The target is a GrlR family regulatory protein from Sneathiella, and the sequence used may represent one domain of it.

Target sequence: MNGLYKAQFQTPFGSGSAVFVLRDGHLRGGNGALYYVGNYRLDGETFSATLKTDRHTHDLTTASVFGMDKLNVTLEGVVNGNTITFDGVANEVPDMQVQGMLERLCD

The starting design is a helical minibinder of 80 residues: SKLTDEEKAVVKRIIRLARNNFGLTPEEFDAFEKAIAGKSLTEIFDEAFKVGRKSYKAGKITKTPLRYLQYLKDRYEEAQ

Here is the predicted structure of the unmutated complex.
Amino acid sequence: MNGLYKAQFQTPFGSGSAVFVLRDGHLRGGNGALYYVGNYRLDGETFSATLKTDRHTHDLTTASVFGMDKLNVTLEGVVNGNTITFDGVANEVPDMQVQGMLERLCD
Amino acid sequence: SKLTDEEKAVVKRIIRLARNNFGLTPEEFDAFEKAIAGKSLTEIFDEAFKVGRKSYKAGKITKTPLRYLQYLKDRYEEAQ
């Protein structure tokens, strides 16, 4: 499962995208304003992860889909070939669920 | 238009939030759009808070859409 992935995700307030590197249980990613750092585990087809988010660039146009830049997020998902579908919650905004997918781009 | 491209992007998010998450009827949303026409971004935030708070007090929505509106406003004000 090591590789470079495109992420697409949404909450009720908006959608976002990012690029992630998954490598040896470590998850690193970002987009134009936010970055993500954490860990993942694969058990068969089951994907689970925890990650922290933060803002690296202060612009007006990139909004967190959670409405908070600095967060702890927990994800659960299923692997299907080159795709991982997931859902999750931000610990700081627990009434806000995220849904999304990771699509493998390359090694 | 007096609004920058960045301010227009923020306005689009405010309009989407009001349309989808303030519990408004189509008529109430149309009234909101008319009330913000030609306004500054600050005036648009004021109107959105007025409408959203009314919906919250009436029990139509939770505080979560208002928290998101405040997040957008905080980011705009940080850029000033």
């Amino acid at each position: 499962m090591n590789g470079l992935y495109k992420a697409q995700f949404q909450t009720p307030f908006g959608s976002g995208s990012a690029v992630f590197v998954l490598r040896d249980g470590h998850l690193r990613g970002g987009n134009g304003a936010l970055y993500y750092v954490g860990n993942y585990r694969l058990d068969g087809e089951t994907f689970s992860a925890t990650l922290k988010t933060d803002r690296h660039t202060h612009d007006l146009t990139t909004a967190s889909v959670f409405g908070m830049d600095k967060l702890n997020v927990t994800l659960e998902g299923v692997v299907n070939g080159n795709t991982i579908t997931f859902d999750g919650v931000a610990n700081e905004v627990p009434d806000m669920q995220v849904q999304g997918m990771l699509e493998r781009l390359c090694d | 238009s007096k609004l920058t491209d960045e301010e227009k992007a923020v306005v689009k998010r405010i309009i989407r939030l009001a349309r989808n998450n303030f519990g408004l009827t189509p008529e109430e949303f149309d009234a909101f759009e008319k009330a913000i026409a030609g306004k500054s971004l600050t005036e648009i935030f004021d109107e959105a808070f007025k409408v959203g708070r009314k919906s919250y007090k009436a029990g139509k929505i939770t505080k979560t859409p208002l928290r998101y509106l405040q997040y957008l406003k905080d980011r705009y004000e940080e850029a000033q």

The site consists mostly of loops. Target P12 and F13 offer nonpolar surface, with V93, D95 and M96 nearby, while the stretch from D59 to D69 presents backbone groups, the side chains of L60 and A63, and a charged patch where D69 lies near R55. The binder approaches with helices 1 and 4.

All structures and binding effects here are computed, and only experiments could confirm them. Each trial mutates the reference, meaning the best design so far, and is compared with it. Residues belong to the binder unless marked as the target's.

## Trial 1: Position 75

With R75→L in place, the binder is predicted to outbind the reference. On helix 4, the arginine forms a salt bridge with target D69 and a hydrogen bond to the target D59 backbone, but also lies against the positive target R55. Leucine gives up these contacts, packs on target A63 and makes a backbone hydrogen bond to target H58. R13 also gains a bond to the target L60 backbone, and E78 meets target H58. Nonpolar packing without charge repulsion seems worth more than the salt bridge. The mutation is kept.

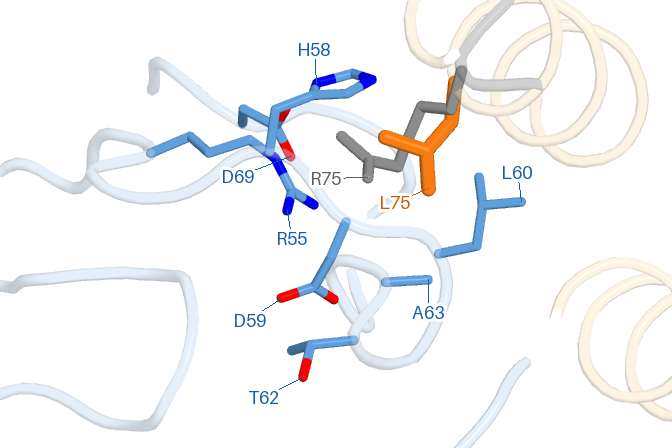
R75→L near target R55, H58, A63 and D69, with the old side chain gray, the new one orange and target residues blue. The close-ups each come from a single predicted structure, whose polar contacts are dashed; the text follows the consensus of the predictions, so the two can differ.

## Trial 2: Positions 67, 75 and 79

The R67→K/L75→R/A79→G change is predicted to hurt binding severely. No reliable complex emerges, so the new contacts are unknown. Restoring arginine probably undoes the previous gain, while glycine removes the methyl group resting on target L60 and may loosen helix 4. The shares of the three mutations cannot be separated, and none is kept.

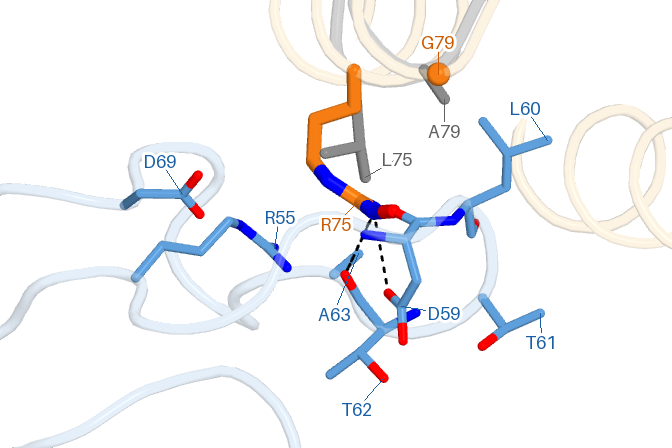
L75→R and A79→G near target R55, L60 and D69.

## Trial 3: Positions 6, 75 and 78

Predicted binding after E6→D/L75→I/E78→V is about the same. Aspartate still lies on target L60 and adds target T61, isoleucine keeps the packing on target A63, and valine takes over the contact with target H58. The backbone bonds to target H58 and L60 disappear at little apparent net cost, suggesting that aliphatic packing is what matters at position 75. The reference stands.

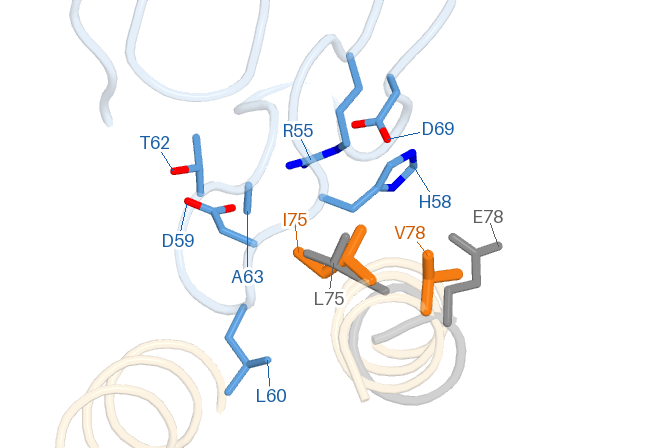
L75→I and E78→V near target H58, L60 and A63.

## Trial 4: Position 21

The N21→A variant is expected to bind more weakly than the reference. Both side chains pack on target F13 from helix 1. Alanine offers less surface, which may matter in this setting, but the contacts do not clearly explain the loss. The mutation is set aside.

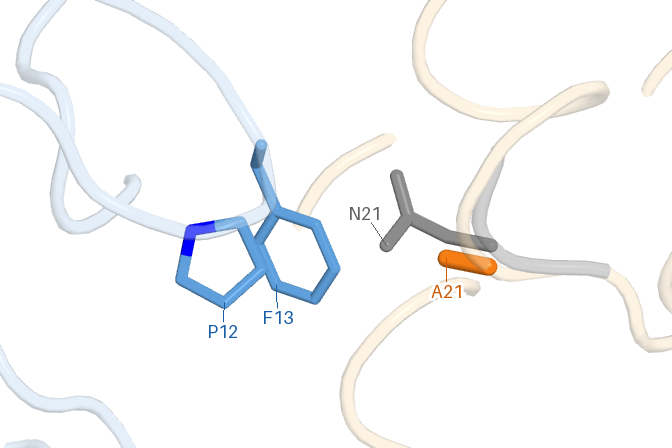
N21→A beside target P12 and F13.

## Trial 5: Position 75

The binder with L75→Q is a weaker predicted hit than the reference. Glutamine only grazes target R55 and L60, losing leucine's contacts with target A63 and H58, and Y68 and E78 each lose a packing contact too. Since glutamine is neutral, avoiding positive charge appears insufficient: the position seems to need nonpolar surface. Leucine stays.

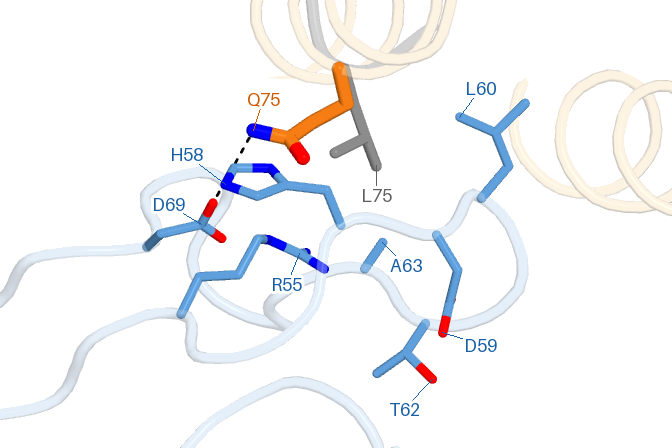
L75→Q near target R55, H58, L60 and A63.

## Trial 6: Positions 13, 21 and 75

With R13→N/N21→F/L75→F in place, the binder is predicted to fall far short of the reference, and it finds no dependable placement. Asparagine is probably too short to replace arginine's bonds to the backbone of target L60 and T61, and either phenylalanine could crowd the interface. Any of these might be responsible, and all are discarded.

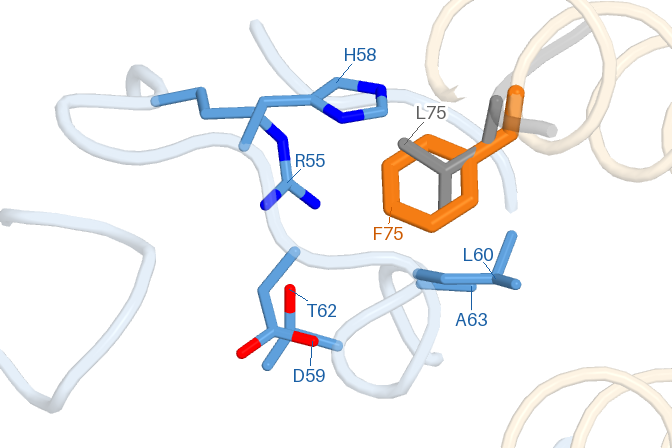
L75→F near target H58, L60 and A63.

## Trial 7: Positions 16, 68, 71 and 72

The R16→E/Y68→H/Y71→G/L72→Y change is predicted to damage binding greatly, again leaving no trustworthy complex. In the reference, Y71 spans target A63, S64, G67, M68 and D69 and hydrogen-bonds to target R55, D69 and the S64 backbone, while Y68 covers target F13, F66 and G67. R16 and L72 are marginal. Losing the two tyrosines is the likeliest cause, although neither is isolated here. The set is dropped.

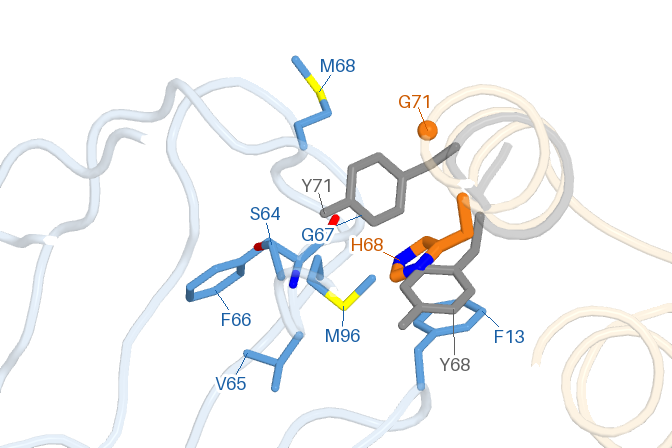
Y68→H and Y71→G facing target F13, S64, G67 and M68.

## Trial 8: Position 16

Computed binding after R16→T is essentially unchanged. Arginine only brushes target F13 and G14 from helix 1, and threonine makes no lasting contact, so there seems to be little to lose. The reference is retained.

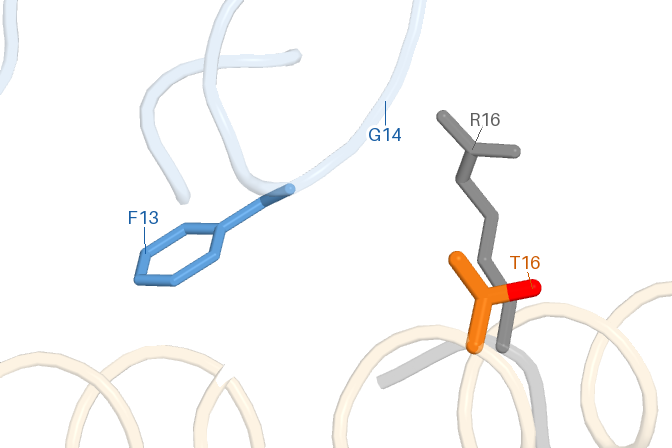
R16→T near target F13 and G14.

## Trial 9: Positions 16, 17, 34 and 78

The R16→L/L17→A/K34→S/E78→A variant is expected to bind more strongly than the reference. Position 16 remains peripheral, the alanines reduce contact with target F13 and H58, and position 34 on helix 2 has no steady target contact. Elsewhere, loop residue T62 gains a hydrogen bond to target D95, while T64 loses packing there and Y68 leaves target F66. Smaller side chains may let the binder settle differently, but no single mutation can be credited. All four are carried forward.

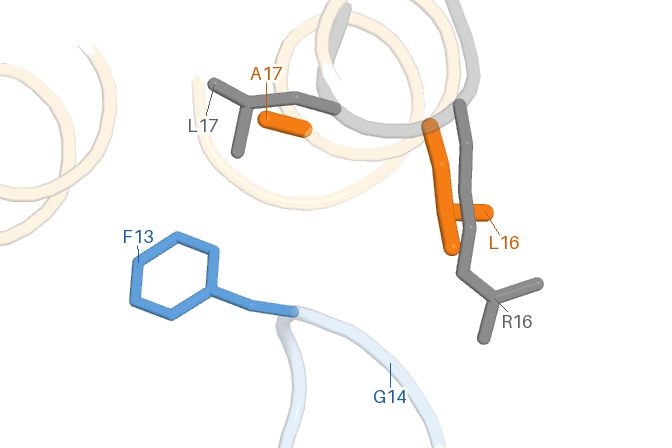
R16→L and L17→A beside target F13 and G14.

## Trial 10: Positions 12 and 21

The binder with K12→E/N21→A is a stronger predicted hit than the reference. Position 12 has no steady target contact in either form. N21, which by now packs on target P12 and bonds to its backbone, hands both roles to N20, while alanine stays on target F13 and L16 joins it. Because N21→A alone was unfavorable in trial 4, its effect may depend on the trimmed neighbors in helix 1, or the charge reversal may supply the gain. Both mutations are kept.

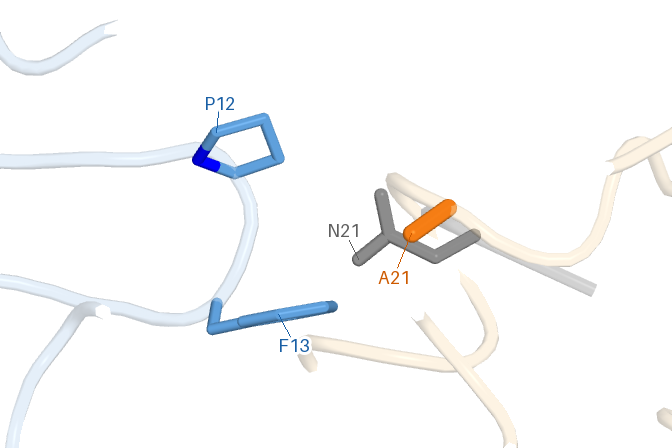
N21→A next to target P12 and F13.

## Trial 11: Positions 13, 16, 21 and 62

With R13→F/L16→H/A21→Q/T62→L in place, the binder is predicted to underperform the reference. Phenylalanine packs on target T61 and A63 but cannot donate arginine's hydrogen bonds, and leucine likewise forfeits the bond to target D95. Histidine stays on target F13, while glutamine takes the target P12 contacts from N20. The net loss of hydrogen bonds is a plausible cause, and the set is rejected.

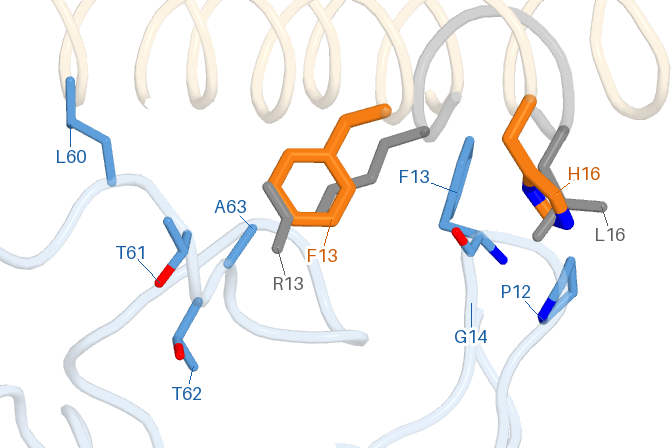
R13→F and L16→H near target F13, L60, T61 and A63.

## Trial 12: Position 68

The Y68→E change is predicted to weaken binding sharply. Glutamate still touches target F13 but loses target G67, and R13 shifts from the backbone of target L60 and T61 to that of target F13 and A63. A flat ring suits a phenylalanine and an exposed glycine, whereas a carboxylate is costly to bury, which probably explains why this one mutation disturbs so much. Tyrosine stays.

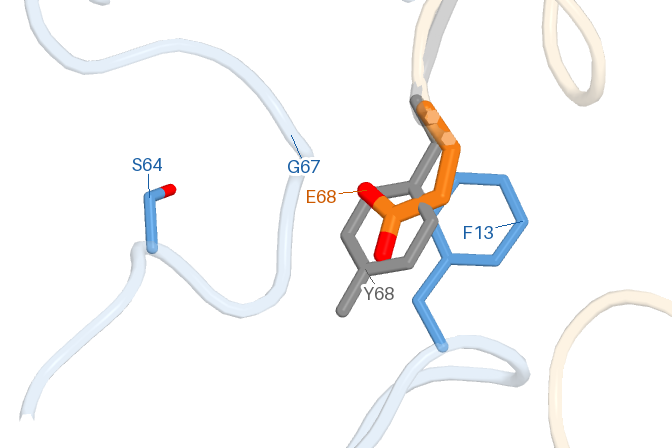
Y68→E against target F13, S64 and G67.

## Trial 13: Positions 20, 34, 64 and 76

Predicted binding after N20→A/S34→L/T64→S/Y76→F is weaker. Alanine loses the bond to the target P12 backbone. Serine keeps threonine's bond to target D95 but trades packing on target F13, V93 and D95 for target M96, and L16 and A17 also leave target F13. Phenylalanine still packs on target L60, and position 34 remains out of contact. Thinner coverage of target P12 and F13 may account for the decline. Nothing is kept.

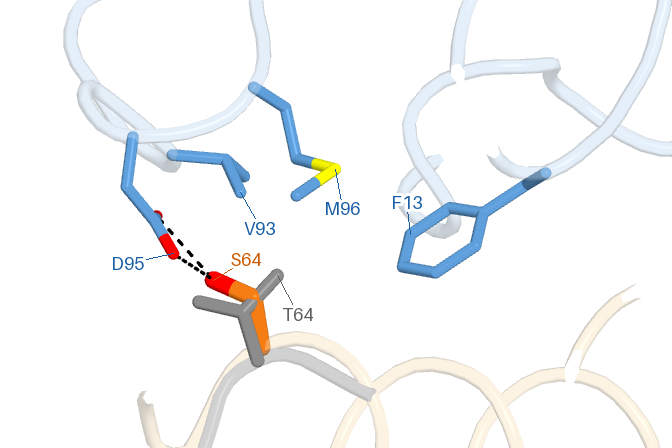
T64→S among target F13, V93, D95 and M96.

## Trial 14: Position 79

The A79→S variant is expected to bind on par with the reference. Both small residues pack on target L60 from the end of helix 4, and the hydroxyl adds no bond to the target. Alanine remains in the reference.

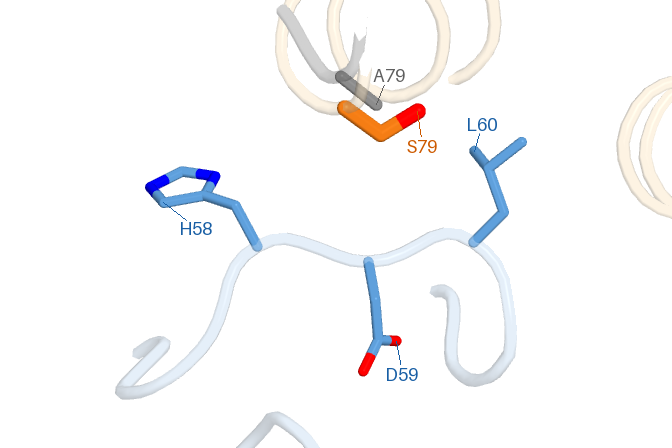
A79→S beside target H58, D59 and L60.

## Trial 15: Position 16

The binder with L16→R is a comparable predicted hit to the reference. Arginine preserves the packing on target F13, presumably through its aliphatic stem, and adds target G14. As in trial 8, this edge position seems tolerant, and the reference is unchanged.

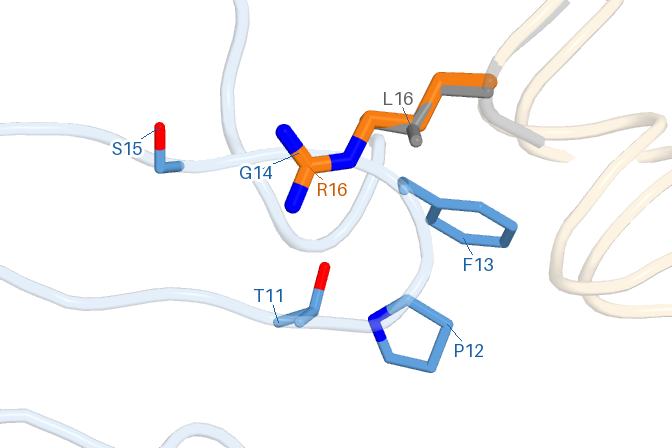
L16→R beside target P12, F13 and G14.

## Trial 16: Positions 16, 67 and 79

With L16→T/R67→G/A79→S in place, the binder is predicted to outbind the reference. Threonine only skims target P12, F13 and G14, serine stays on target L60, and position 67 on helix 4 has no steady contact before or after. Threonine and serine were each neutral earlier, which hints at R67→G or a combined effect, but the contacts offer no explanation. All three are carried forward.

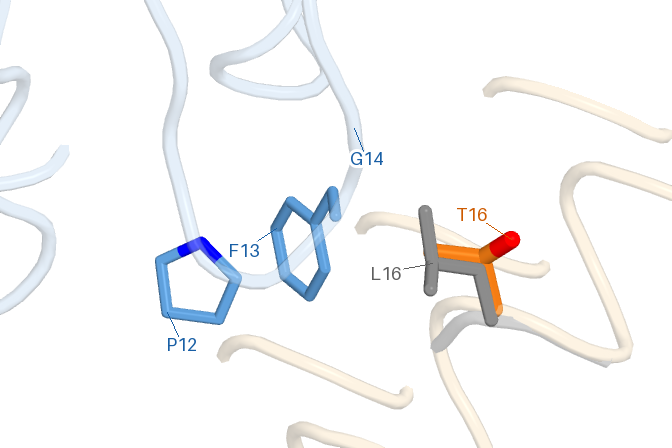
L16→T near target P12, F13 and G14.

## Trial 17: Position 71

The Y71→F change is predicted to hurt binding. The ring packs on the same target residues, but the hydrogen bonds to target R55, D69 and the S64 backbone vanish. With only the hydroxyl removed, the loss points directly to the value of this polar network. Tyrosine is retained.

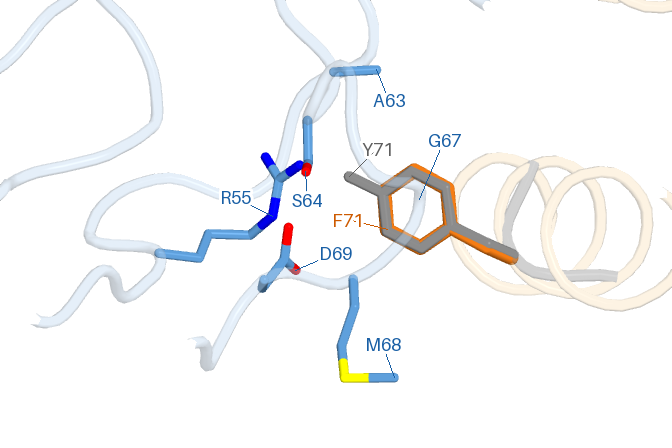
Y71→F among target R55, S64, M68 and D69.

## Trial 18: Positions 62, 72 and 76

Modelled binding after T62→H/L72→M/Y76→M is weaker. Histidine touches target D95 without the hydrogen bond that threonine makes. The methionines pack on target A63 and L60, but L75 loses its contact with target L60. The missing bond echoes trial 11, although neither trial isolates it. The mutations are not adopted.

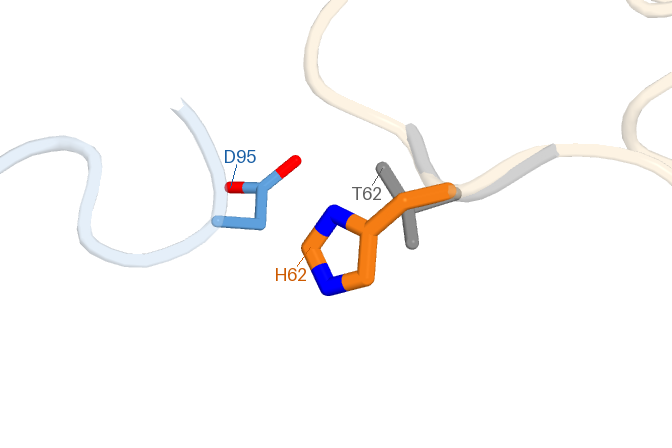
T62→H beside target D95.

## What the target wants

The best design is that of trial 16, which carries K12→E/R16→T/L17→A/N21→A/K34→S/R67→G/R75→L/E78→A/A79→S. It has a confidently modelled interface and is predicted to bind far better than the starting design.

Final sequence: SKLTDEEKAVVERIITAARNAFGLTPEEFDAFESAIAGKSLTEIFDEAFKVGRKSYKAGKITKTPLGYLQYLKDLYEASQ

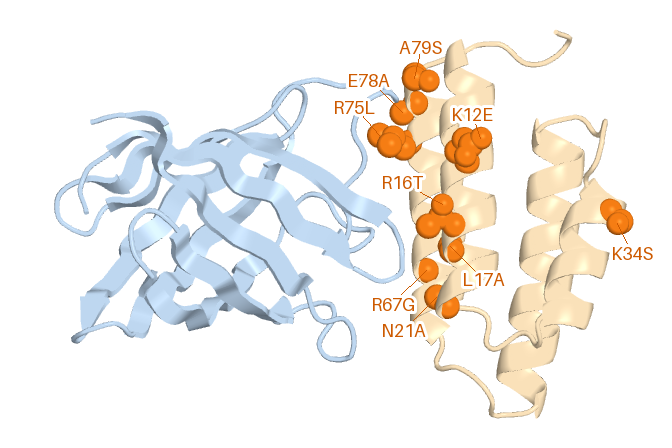
The final complex, with the target pale blue, the binder pale orange and side chains that differ from the start as orange spheres.

The predictions favor three features on helix 4, each supported by single mutations: tyrosine at 68 against target F13 and G67, tyrosine at 71 with its hydroxyl serving target R55 and D69, and an aliphatic residue such as leucine at 75 over target L60 and A63. They disfavor glutamate at 68, phenylalanine at 71, and arginine or glutamine at 75.

On weaker evidence from grouped mutations, they favor hydrogen-bond donors around this core: R13 for the backbone of target L60 and T61, N20 for that of target P12, and T62 and T64 for target D95. Small residues at 17 and 21 fit beside target F13 in the final setting, position 16 tolerates varied side chains, and 79 accepts alanine or serine. Overall, the predictions favor covering target F13, L60 and A63 with well-fitted nonpolar surface, and they argue against trading the surrounding hydrogen bonds for extra bulk.